# Designing an antibody Fv against an acidic, aromatic-edged helix of ENG44_02970

The target was the UPF0235 protein ENG44_02970 from Desulfurococcales, and the binder was an antibody Fv made of a heavy chain (HC) and a light chain (LC). Residues are numbered sequentially along each chain as shown.

Target sequence: MYSVCSYFYIILQHQFLWVQIMTEEYEEVLYKYITEGENYVDITIYVKPESNETRLVVESGELVFYTREPAEKGRANASLVHFLSKVLGLPISKIDIVHGVRSRVKRIRIYDAKLDQVLPKIAKAIAGQE

Starting binder, HC then LC: VH: QVQLTESGPGLVAPSQSLSITCTVSGFSLTFVHMHWVRQPPGKGLEWLVVIKKNGATGYNSALKSRLSISKDNSKSQVFLKMNSLQTDDTAMYYCARSLSMAYWGQGTTLTVSS VL: DIELTQSPATLSVTPGDSVSLSCRASQSINVFLHWYQQKSHESPRLLIKYTTKRMSGIPSRFSGSGSGTDFTLSINSVETEDFGMYFCQQNDEEPFTFGGGTKLEIK

Predicted complex (target, then binder):
């Protein structure tokens, strides 16, 4: 016998399961873009400025960051670093653009980080936006 | 709880065609890659085919002319077909999920014999 | 097709020994190398994905290393439940090939 509360509970369980499955699948894909060094993690990201929204997705074989900010005066770069700081729960001082400051493909270095820390959080952020 | 279950005919005569099904539960086929892998008795693992989340496919080079894969997302089923069976196609056939093949079914045995 | 060569084919050890299993690729596969265990009459079990990532529930005595063409699965202090077949597999490019396997058996 299903009440309105029971139906709501079933729907919420299905939503949670979907997010878990999508997170697992995004983790698999992200190994192409997220690599671990001696005491850091690097992320390769394609940045698309002046978008209608700010979000991180995997599309067309790339990890893509859309931002509402324009490319000029480092505003798109600042938007990316701020986004990653929030997603990772890390201070901006640990997040650096080590290559591609003036290009759309950027290499981001996360200092004092491990792949096991970074990769699940990025995967969850992407899965949660869908 | 992710579950994959293979089903097939068990015994097939040479020159006939194989049709086996992987029925899945606990996830949607629209989010994942699915693979078929086989193992002849006492031998190693042989990757056969992938069907990707978007429906694109990739095949074992040596077997491509005899293999096809399809899926029905609404029925949660993946289908493997293999034509022109020979006795050396006798094997356990597994379906597996994800790029790293983290989830496997229990397998279904195919024997090709007169 | 990328060929994976596992060595040795058979490795006979006493419980408590530490061992290394080798997988060599015919071309660079970066870190896209995975290790499976298969016991008699069971489906393969993913132990380690992407060279070093140990799967949940896999004992810490298992570890993976390498990159490019040379990869190693290490087992520190082999236990009786570790005996069985070990396969490496790559997913850098299709077709996704398996190695021939290494049998870990009791001496």
């Amino acid at each position: 016998m299903y009440s309105v509360c029971s139906y709501f509970y079933i729907i919420l369980q299905h939503q949670f399961l979907w997010v878990q499955i999508m997170t697992e699948e995004y983790e698999e894909v992200l190994y192409k873009y997220i690599t671990e060094g001696e005491n850091y993690v690097d992320i390769t990201i394609y940045v698309k400025p002046e978008s209608n929204e700010t979000r991180l997705v995997v599309e067309s074989g790339e990890l893509v960051f859309y931002t509402r900010e324009p490319a000029e005066k480092g505003r798109a770069n600042a938007s990316l670093v701020h986004f990653l700081s929030k997603v990772l729960g890390l201070p901006i001082s640990k997040i650096d653009i080590v290559h591609g400051v003036r290009s759309r493909v950027k290499r981001i270095r996360i200092y004092d980080a491990k792949l096991d820390q970074v990769l699940p959080k990025i995967a969850k952020a992407i899965a949660g936006q869908e | 709880q992710v579950q994959l279950t293979e089903s097939g005919p068990g015994l097939v005569a040479p020159s006939q065609s194989l049709s086996i099904t992987c029925t899945v539960s606990g996830f949607s086929l629209t989010f994942v890659h699915m693979h078929w892998v086989r193992q002849p008795p006492g031998k190693g693992l042989e990757w056969l085919v992938v069907i990707k989340k978007n429906g694109a496919t990739g095949y074992n080079s040596a077997l491509k002319s005899r293999l096809s894969i399809s899926k029905d997302n609404s029925k949660s089923q993946v289908f493997l077909k293999m034509n022109s069976l020979q006795t050396d196609d006798t094997a356990m056939y597994y379906c597996a999920r994800s790029l790293s093949m983290a989830y496997w079914g229990q397998g279904t045995t195919l024997t090709v014999s007169s | 097709d990328i060929e994976l060569t596992q060595s040795p084919a058979t490795l006979s050890v006493t419980p408590g020994d530490s061992v290394s299993l080798s997988c060599r690729a015919s071309q660079s596969i970066n870190v896209f190398l995975h290790w499976y265990q298969q016991k008699s009459h069971e489906s393969p079990r993913l132990l380690i994905k992407y060279t070093t990532k140990r799967m949940s529930g896999i004992p810490s005595r298992f570890s993976g290393s390498g990159s490019g063409t040379d990869f190693t699965l290490s087992i520190n202090s082999v236990e009786t439940e570790d005996f069985g077949m070990y396969f490496c597999q790559q997913n850098d490019e299709e077709p996704f090939t398996f190695g021939g396997g290494t049998k870990l058996e009791i001496k």

The site posed a mixed chemical problem. Its core was a helical stretch of the target carrying three acids, E24, E25 and E28, which called for positive charge and hydrogen bonding. Around them sat greasy and aromatic side chains: W18, I21 and M22 toward one end, V29 and Y31 toward the other. K32 and D116 added a positive and a further negative charge at the edge. A binder therefore had to satisfy the acids without giving up nonpolar contact.

The starting design split the work. In its modelled pose, HC F27 and F31 covered I21, W18 and M22, while HC V32 sat against E25. The third heavy-chain loop ran along the acids, with R97 in salt bridges to E24 and E25, S98, S100 and Y103 hydrogen bonding, and L99 against E28 and V29. On the light chain, K49 paired with E28, Y50 contacted E28 and Y31, F32 lay on Y31 and K32, and K53 reached D116.

All structures and binding outcomes described here were calculated; none was tested at the bench. Each mutant was compared with the current lead, meaning the best design up to that point.

## 1. LC Y50->W

After the LC Y50->W swap, the binder was predicted to show a large loss in affinity relative to the current lead, which stayed unchanged. Y50, in the second light-chain loop, had hydrogen bonded to target E28 and packed against E28 and Y31. The model found no reliable bound arrangement for W50, so there were no new contacts to compare. Tryptophan is aromatic too, but it is bulkier and lacks tyrosine's hydroxyl; either difference may have mattered.

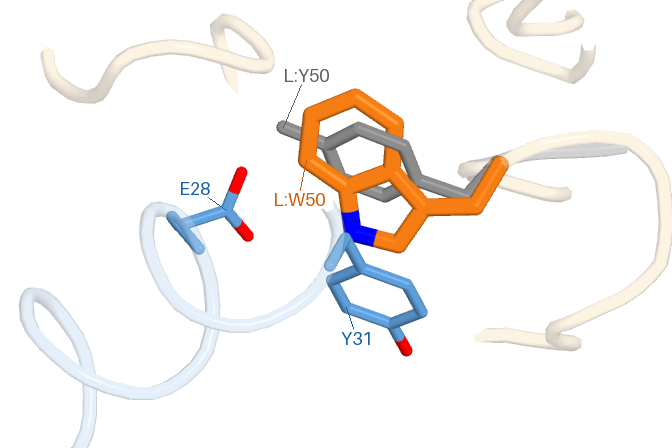
LC Y50->W beside target E28 and Y31, with the mutant laid onto the earlier design's pose: old side chain gray, new one orange, target residues blue. In every panel, a dashed line is a polar contact in that particular model; the description keeps to bonds found in a majority of the models.

## 2. LC F32->H

Judged against the current lead, the LC F32->H mutant's predicted hold on the target was firmer, and the swap was carried forward. F32, in the first light-chain loop, had packed on target Y31 and K32. H32 stayed near the same two residues but touched them only lightly. The contacts therefore don't explain the gain: on paper, this corner of the interface had thinned. The useful observation is that a smaller, more polar ring was accepted here.

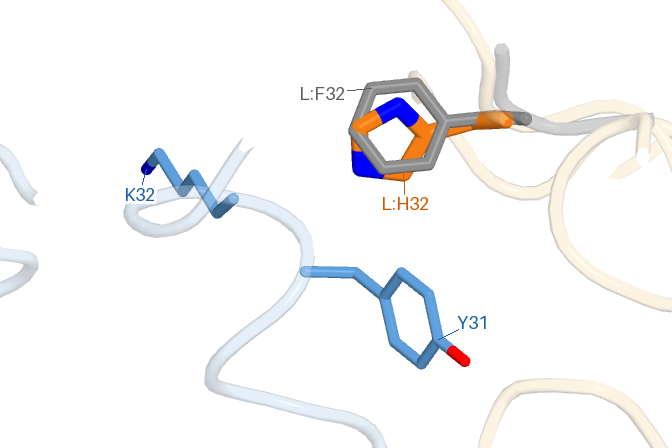
LC F32->H beside target Y31 and K32.

## 3. HC Y103->N

With the HC Y103->N mutant, binding was expected to stay level with the current lead, so the lead was kept. Y103, late in the third heavy-chain loop, made only slight contact with target E24 in that lead. N103 made no lasting contact with the target, and the hydrogen bond from HC S98 to E25 disappeared as well. Since Y103 had been contributing little, its removal probably had little to cost, although the parity despite the lost S98 bond is not fully explained.

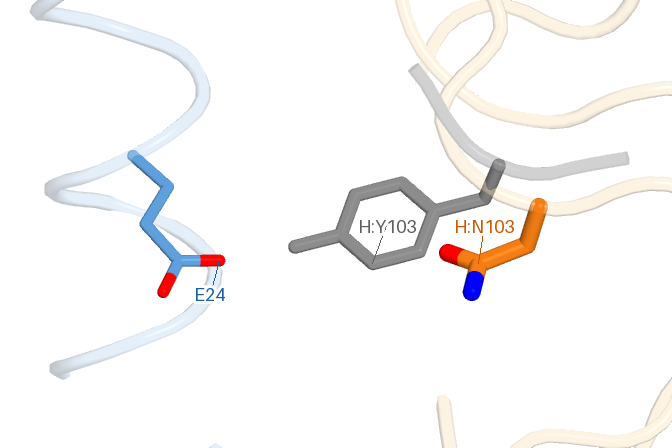
HC Y103->N beside target E24.

## 4. LC K53->G

LC K53->G on the target: probable impairment, and a large one by prediction. The lead stood. K53, in the second light-chain loop, had formed a salt bridge with target D116, at the edge of the site. Glycine has no side chain, and so no charge to offer that acid. No dependable pose emerged for the mutant, but loss of the charge pairing is a reasonable inference for the setback.

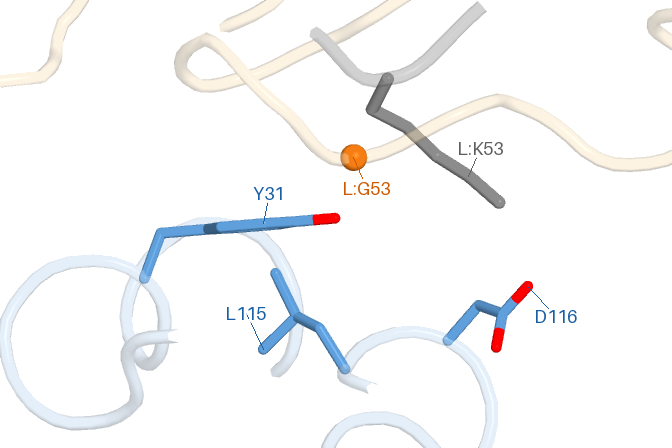
LC K53->G beside target D116, with Y31 and L115 nearby.

## 5. HC F27->S

After the HC F27->S swap, the binder was predicted to show parity in affinity with the current lead, which remained in place. F27, in the first heavy-chain loop, had only grazed target I21, and S27 lost even that. Elsewhere, HC H33 gained a hydrogen bond to E25 and the backbone of LC D92 gained one to K32, while HC S98 lost its bond to E25. The new polar contacts may have offset what was lost.

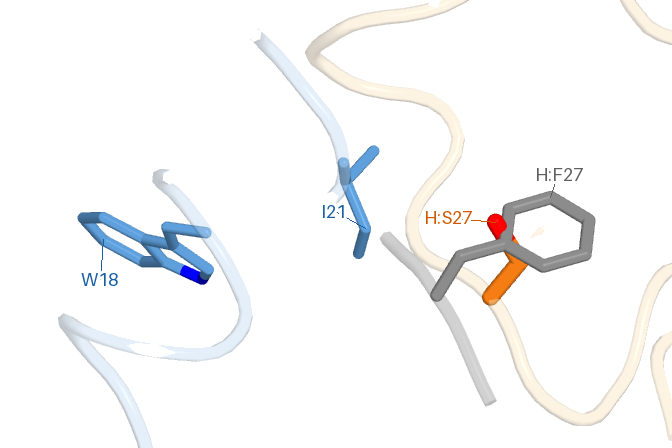
HC F27->S beside target W18 and I21.

## 6. HC S98->N

Judged against the current lead, the HC S98->N mutant's computed hold on the target was firmer, and N98 was carried forward. S98, in the third heavy-chain loop, had hydrogen bonded to target E25. N98 instead hydrogen bonded to E24 and packed against E25. The backbones of HC H33 and HC L99 each gained a hydrogen bond to E25 too. Asparagine is longer than serine and still polar, which plausibly let it engage both acids.

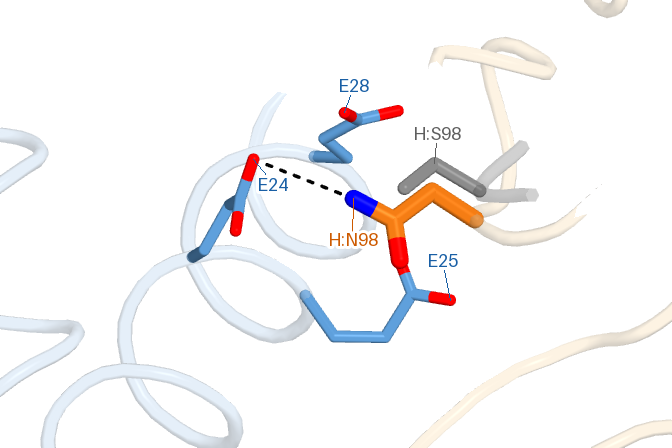
HC S98->N beside target E24, E25 and E28.

## 7. LC Y50->N

With the LC Y50->N mutant, binding was expected to fall sharply relative to the current lead, and the swap was dropped. In this lead, Y50 hydrogen bonded to both the backbone and the side chain of target E28 while packing on E28 and Y31. Asparagine can hydrogen bond but has no aromatic ring. The model gave no trustworthy pose for it. Taken with the earlier tryptophan mutant, this suggests that neither a ring alone nor a polar group alone replaces tyrosine here.

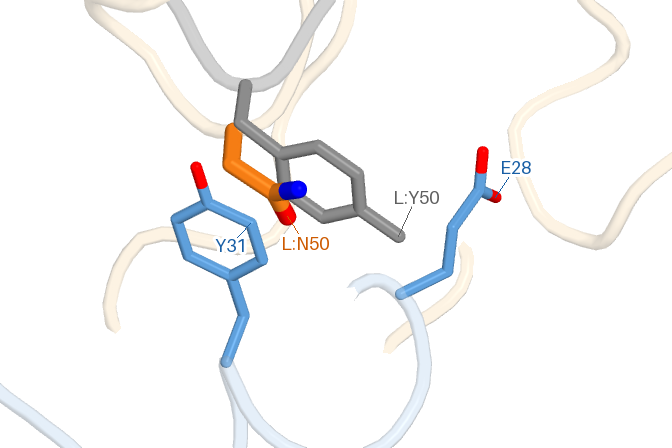
LC Y50->N beside target E28 and Y31.

## 8. HC V32->H

HC V32->H on the target: probable impairment, again predicted to be large, so V32 was retained. This residue of the first heavy-chain loop touched target I21 and E25 only slightly. H32 yielded no credible bound pose. Histidine is larger and more polar than valine, so it may have suited this spot beside I21 poorly. Even so, such light contacts don't account for the size of the predicted loss.

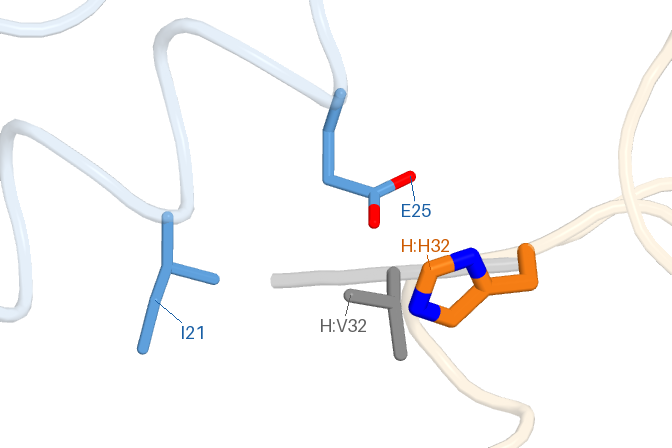
HC V32->H beside target I21 and E25.

## 9. HC Y103->P

After the HC Y103->P swap, the binder was predicted to show a large loss in affinity relative to the current lead, which was left as it was. Y103 still made only slight contact with target E24. Asparagine at this position had come out level, so losing the tyrosine side chain is unlikely to be the whole story. Proline is also rigid, and it may have disturbed the shape of the loop. With no settled pose for P103, that remains an inference.

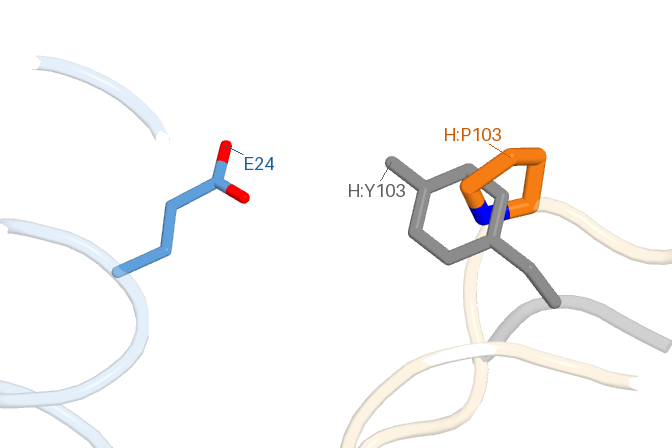
HC Y103->P beside target E24.

## 10. HC L99->H

Judged against the current lead, the HC L99->H mutant's predicted hold on the target was much looser, and L99 stayed. It sat in the middle of the third heavy-chain loop, packing on target E28 and V29 while its backbone hydrogen bonded to E25. H99 had no convincing bound pose. Histidine is more polar than leucine, and so probably a weaker partner for V29.

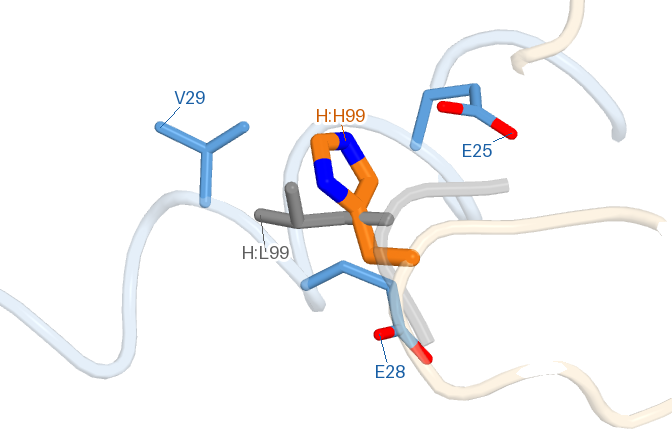
HC L99->H beside target E25, E28 and V29.

## 11. HC S28->P

With the HC S28->P mutant, binding was expected to increase relative to the current lead, and P28 was carried forward. S28, in the first heavy-chain loop, had made no lasting contact with the target, whereas P28 packed on W18. Nearby, the backbone of HC G26 gained a hydrogen bond to W18, and HC K53 came to rest against E25. HC N98 lost its hydrogen bond to E24. The likely benefit was new nonpolar surface against the tryptophan.

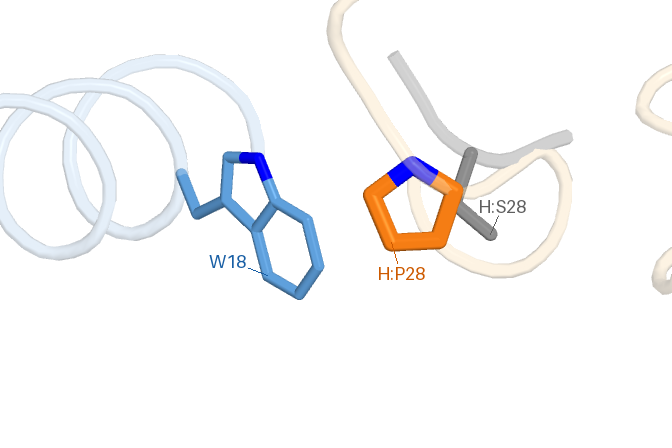
HC S28->P beside target W18.

## 12. HC P28->A / HC N98->F / LC Y50->M

HC P28->A / HC N98->F / LC Y50->M on the target: probable impairment, with a large predicted loss. The lead was unchanged. Before the swaps, P28 packed on target W18, N98 packed on E25, and LC Y50 hydrogen bonded to E28 and packed on E28 and Y31. None of the three replacements could be placed with confidence. Y50 had already fared badly when changed alone, so methionine there is a plausible contributor, but this mutant cannot divide the blame.

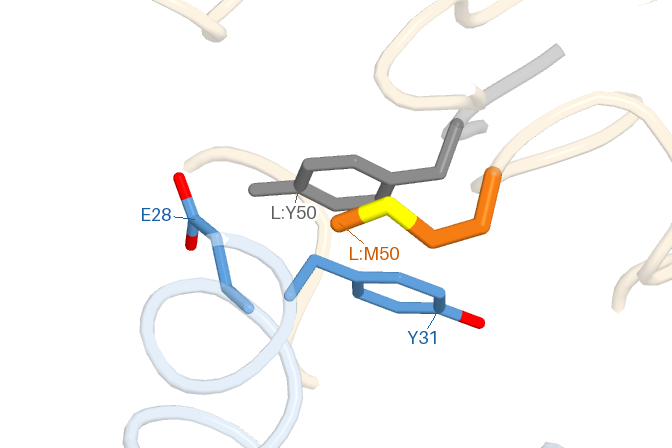
LC Y50->M, one of the three swaps, beside target E28 and Y31.

## 13. HC F31->I

After the HC F31->I swap, the binder was predicted to show parity in affinity with the current lead, so F31 was kept for the time being. Both side chains, in the first heavy-chain loop, packed on target W18, I21 and M22. Around them, HC K53 shifted from E25 to Y26, HC N98 regained a hydrogen bond to E24, and HC Y103 packed on E24, while LC Y50 lost its bond to the E28 side chain. The greasy pocket apparently needed nonpolar bulk more than an aromatic ring.

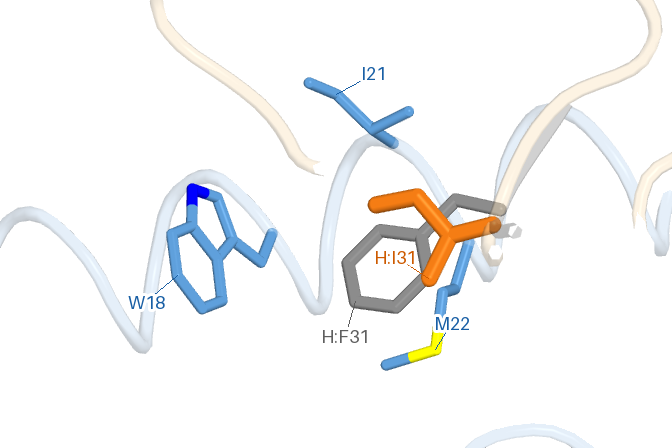
HC F31->I beside target W18, I21 and M22.

## 14. HC F31->I / HC H33->Y / HC K53->R

Judged against the current lead, the HC F31->I / HC H33->Y / HC K53->R mutant's modelled hold on the target was firmer, and all three swaps were adopted. I31 kept the contacts of F31 with target W18, I21 and M22. H33 had hydrogen bonded to E25 through both backbone and side chain; Y33 kept the backbone bond and packed on E25 and V29. K53, in the second heavy-chain loop, had packed on E25 and hydrogen bonded to Y26; R53 kept the bond, packed on Y26 and added a salt bridge with E130. Since F31->I alone had come out level, the gain probably needed one or both of the other swaps, but their shares cannot be separated.

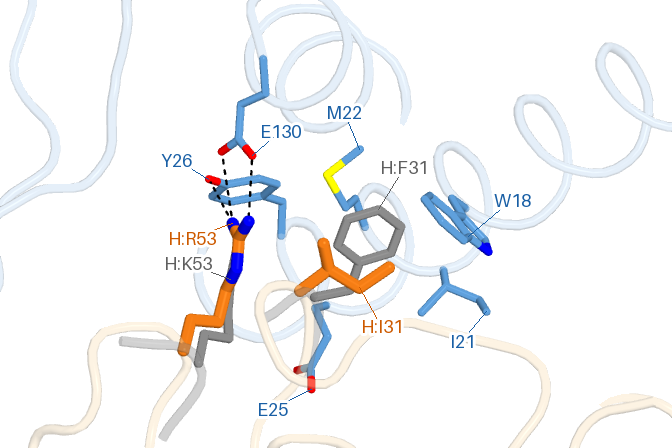
HC F31->I and HC K53->R beside target W18, I21, M22, E25, Y26 and E130.

## The final design

The last mutant was the overall best, predicted to bind far more strongly than the starting design. It carried HC S28->P, F31->I, H33->Y, K53->R and S98->N, plus LC F32->H.

Final binder, HC then LC: VH: QVQLTESGPGLVAPSQSLSITCTVSGFPLTIVYMHWVRQPPGKGLEWLVVIKRNGATGYNSALKSRLSISKDNSKSQVFLKMNSLQTDDTAMYYCARNLSMAYWGQGTTLTVSS VL: DIELTQSPATLSVTPGDSVSLSCRASQSINVHLHWYQQKSHESPRLLIKYTTKRMSGIPSRFSGSGSGTDFTLSINSVETEDFGMYFCQQNDEEPFTFGGGTKLEIK

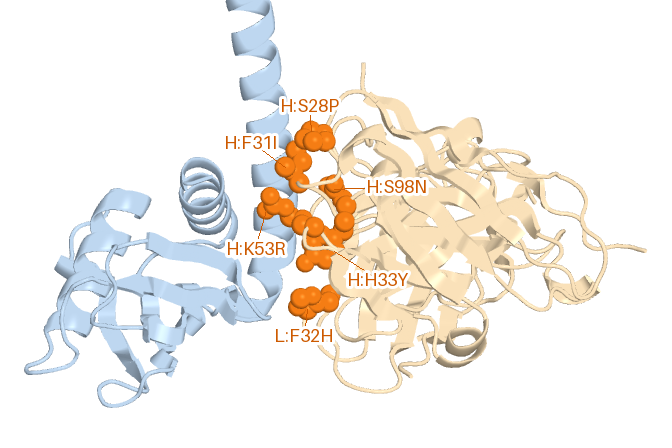
The whole final complex, target pale blue and binder pale orange, with the side chains that differ from the start as orange spheres.

## What this target wants from a binder

The predictions favor a nonpolar first heavy-chain loop over W18, I21 and M22. Position 31 accepted phenylalanine or isoleucine, and proline at 28 added contact with W18. V32 should stay, since histidine there was predicted to be costly. F27 looked more negotiable, because serine came out level.

Along the acids, they favor compact polar groups and positive charge. Asparagine at HC 98 improved on serine; phenylalanine there appeared only in a failed combination, so it remains unjudged. L99 should stay nonpolar. HC Y103 tolerated asparagine but not proline. HC R97 and S100 and LC K49 also contacted the acids throughout the modelled story, though none was varied. Tyrosine at HC 33 and arginine at HC 53 look promising, but only as a set.

On the light chain, Y50 is the position to protect: tryptophan and asparagine were each predicted to be very damaging, and methionine failed in company. K53 should keep its positive charge for D116. Histidine is favored at position 32, for reasons the contacts leave open.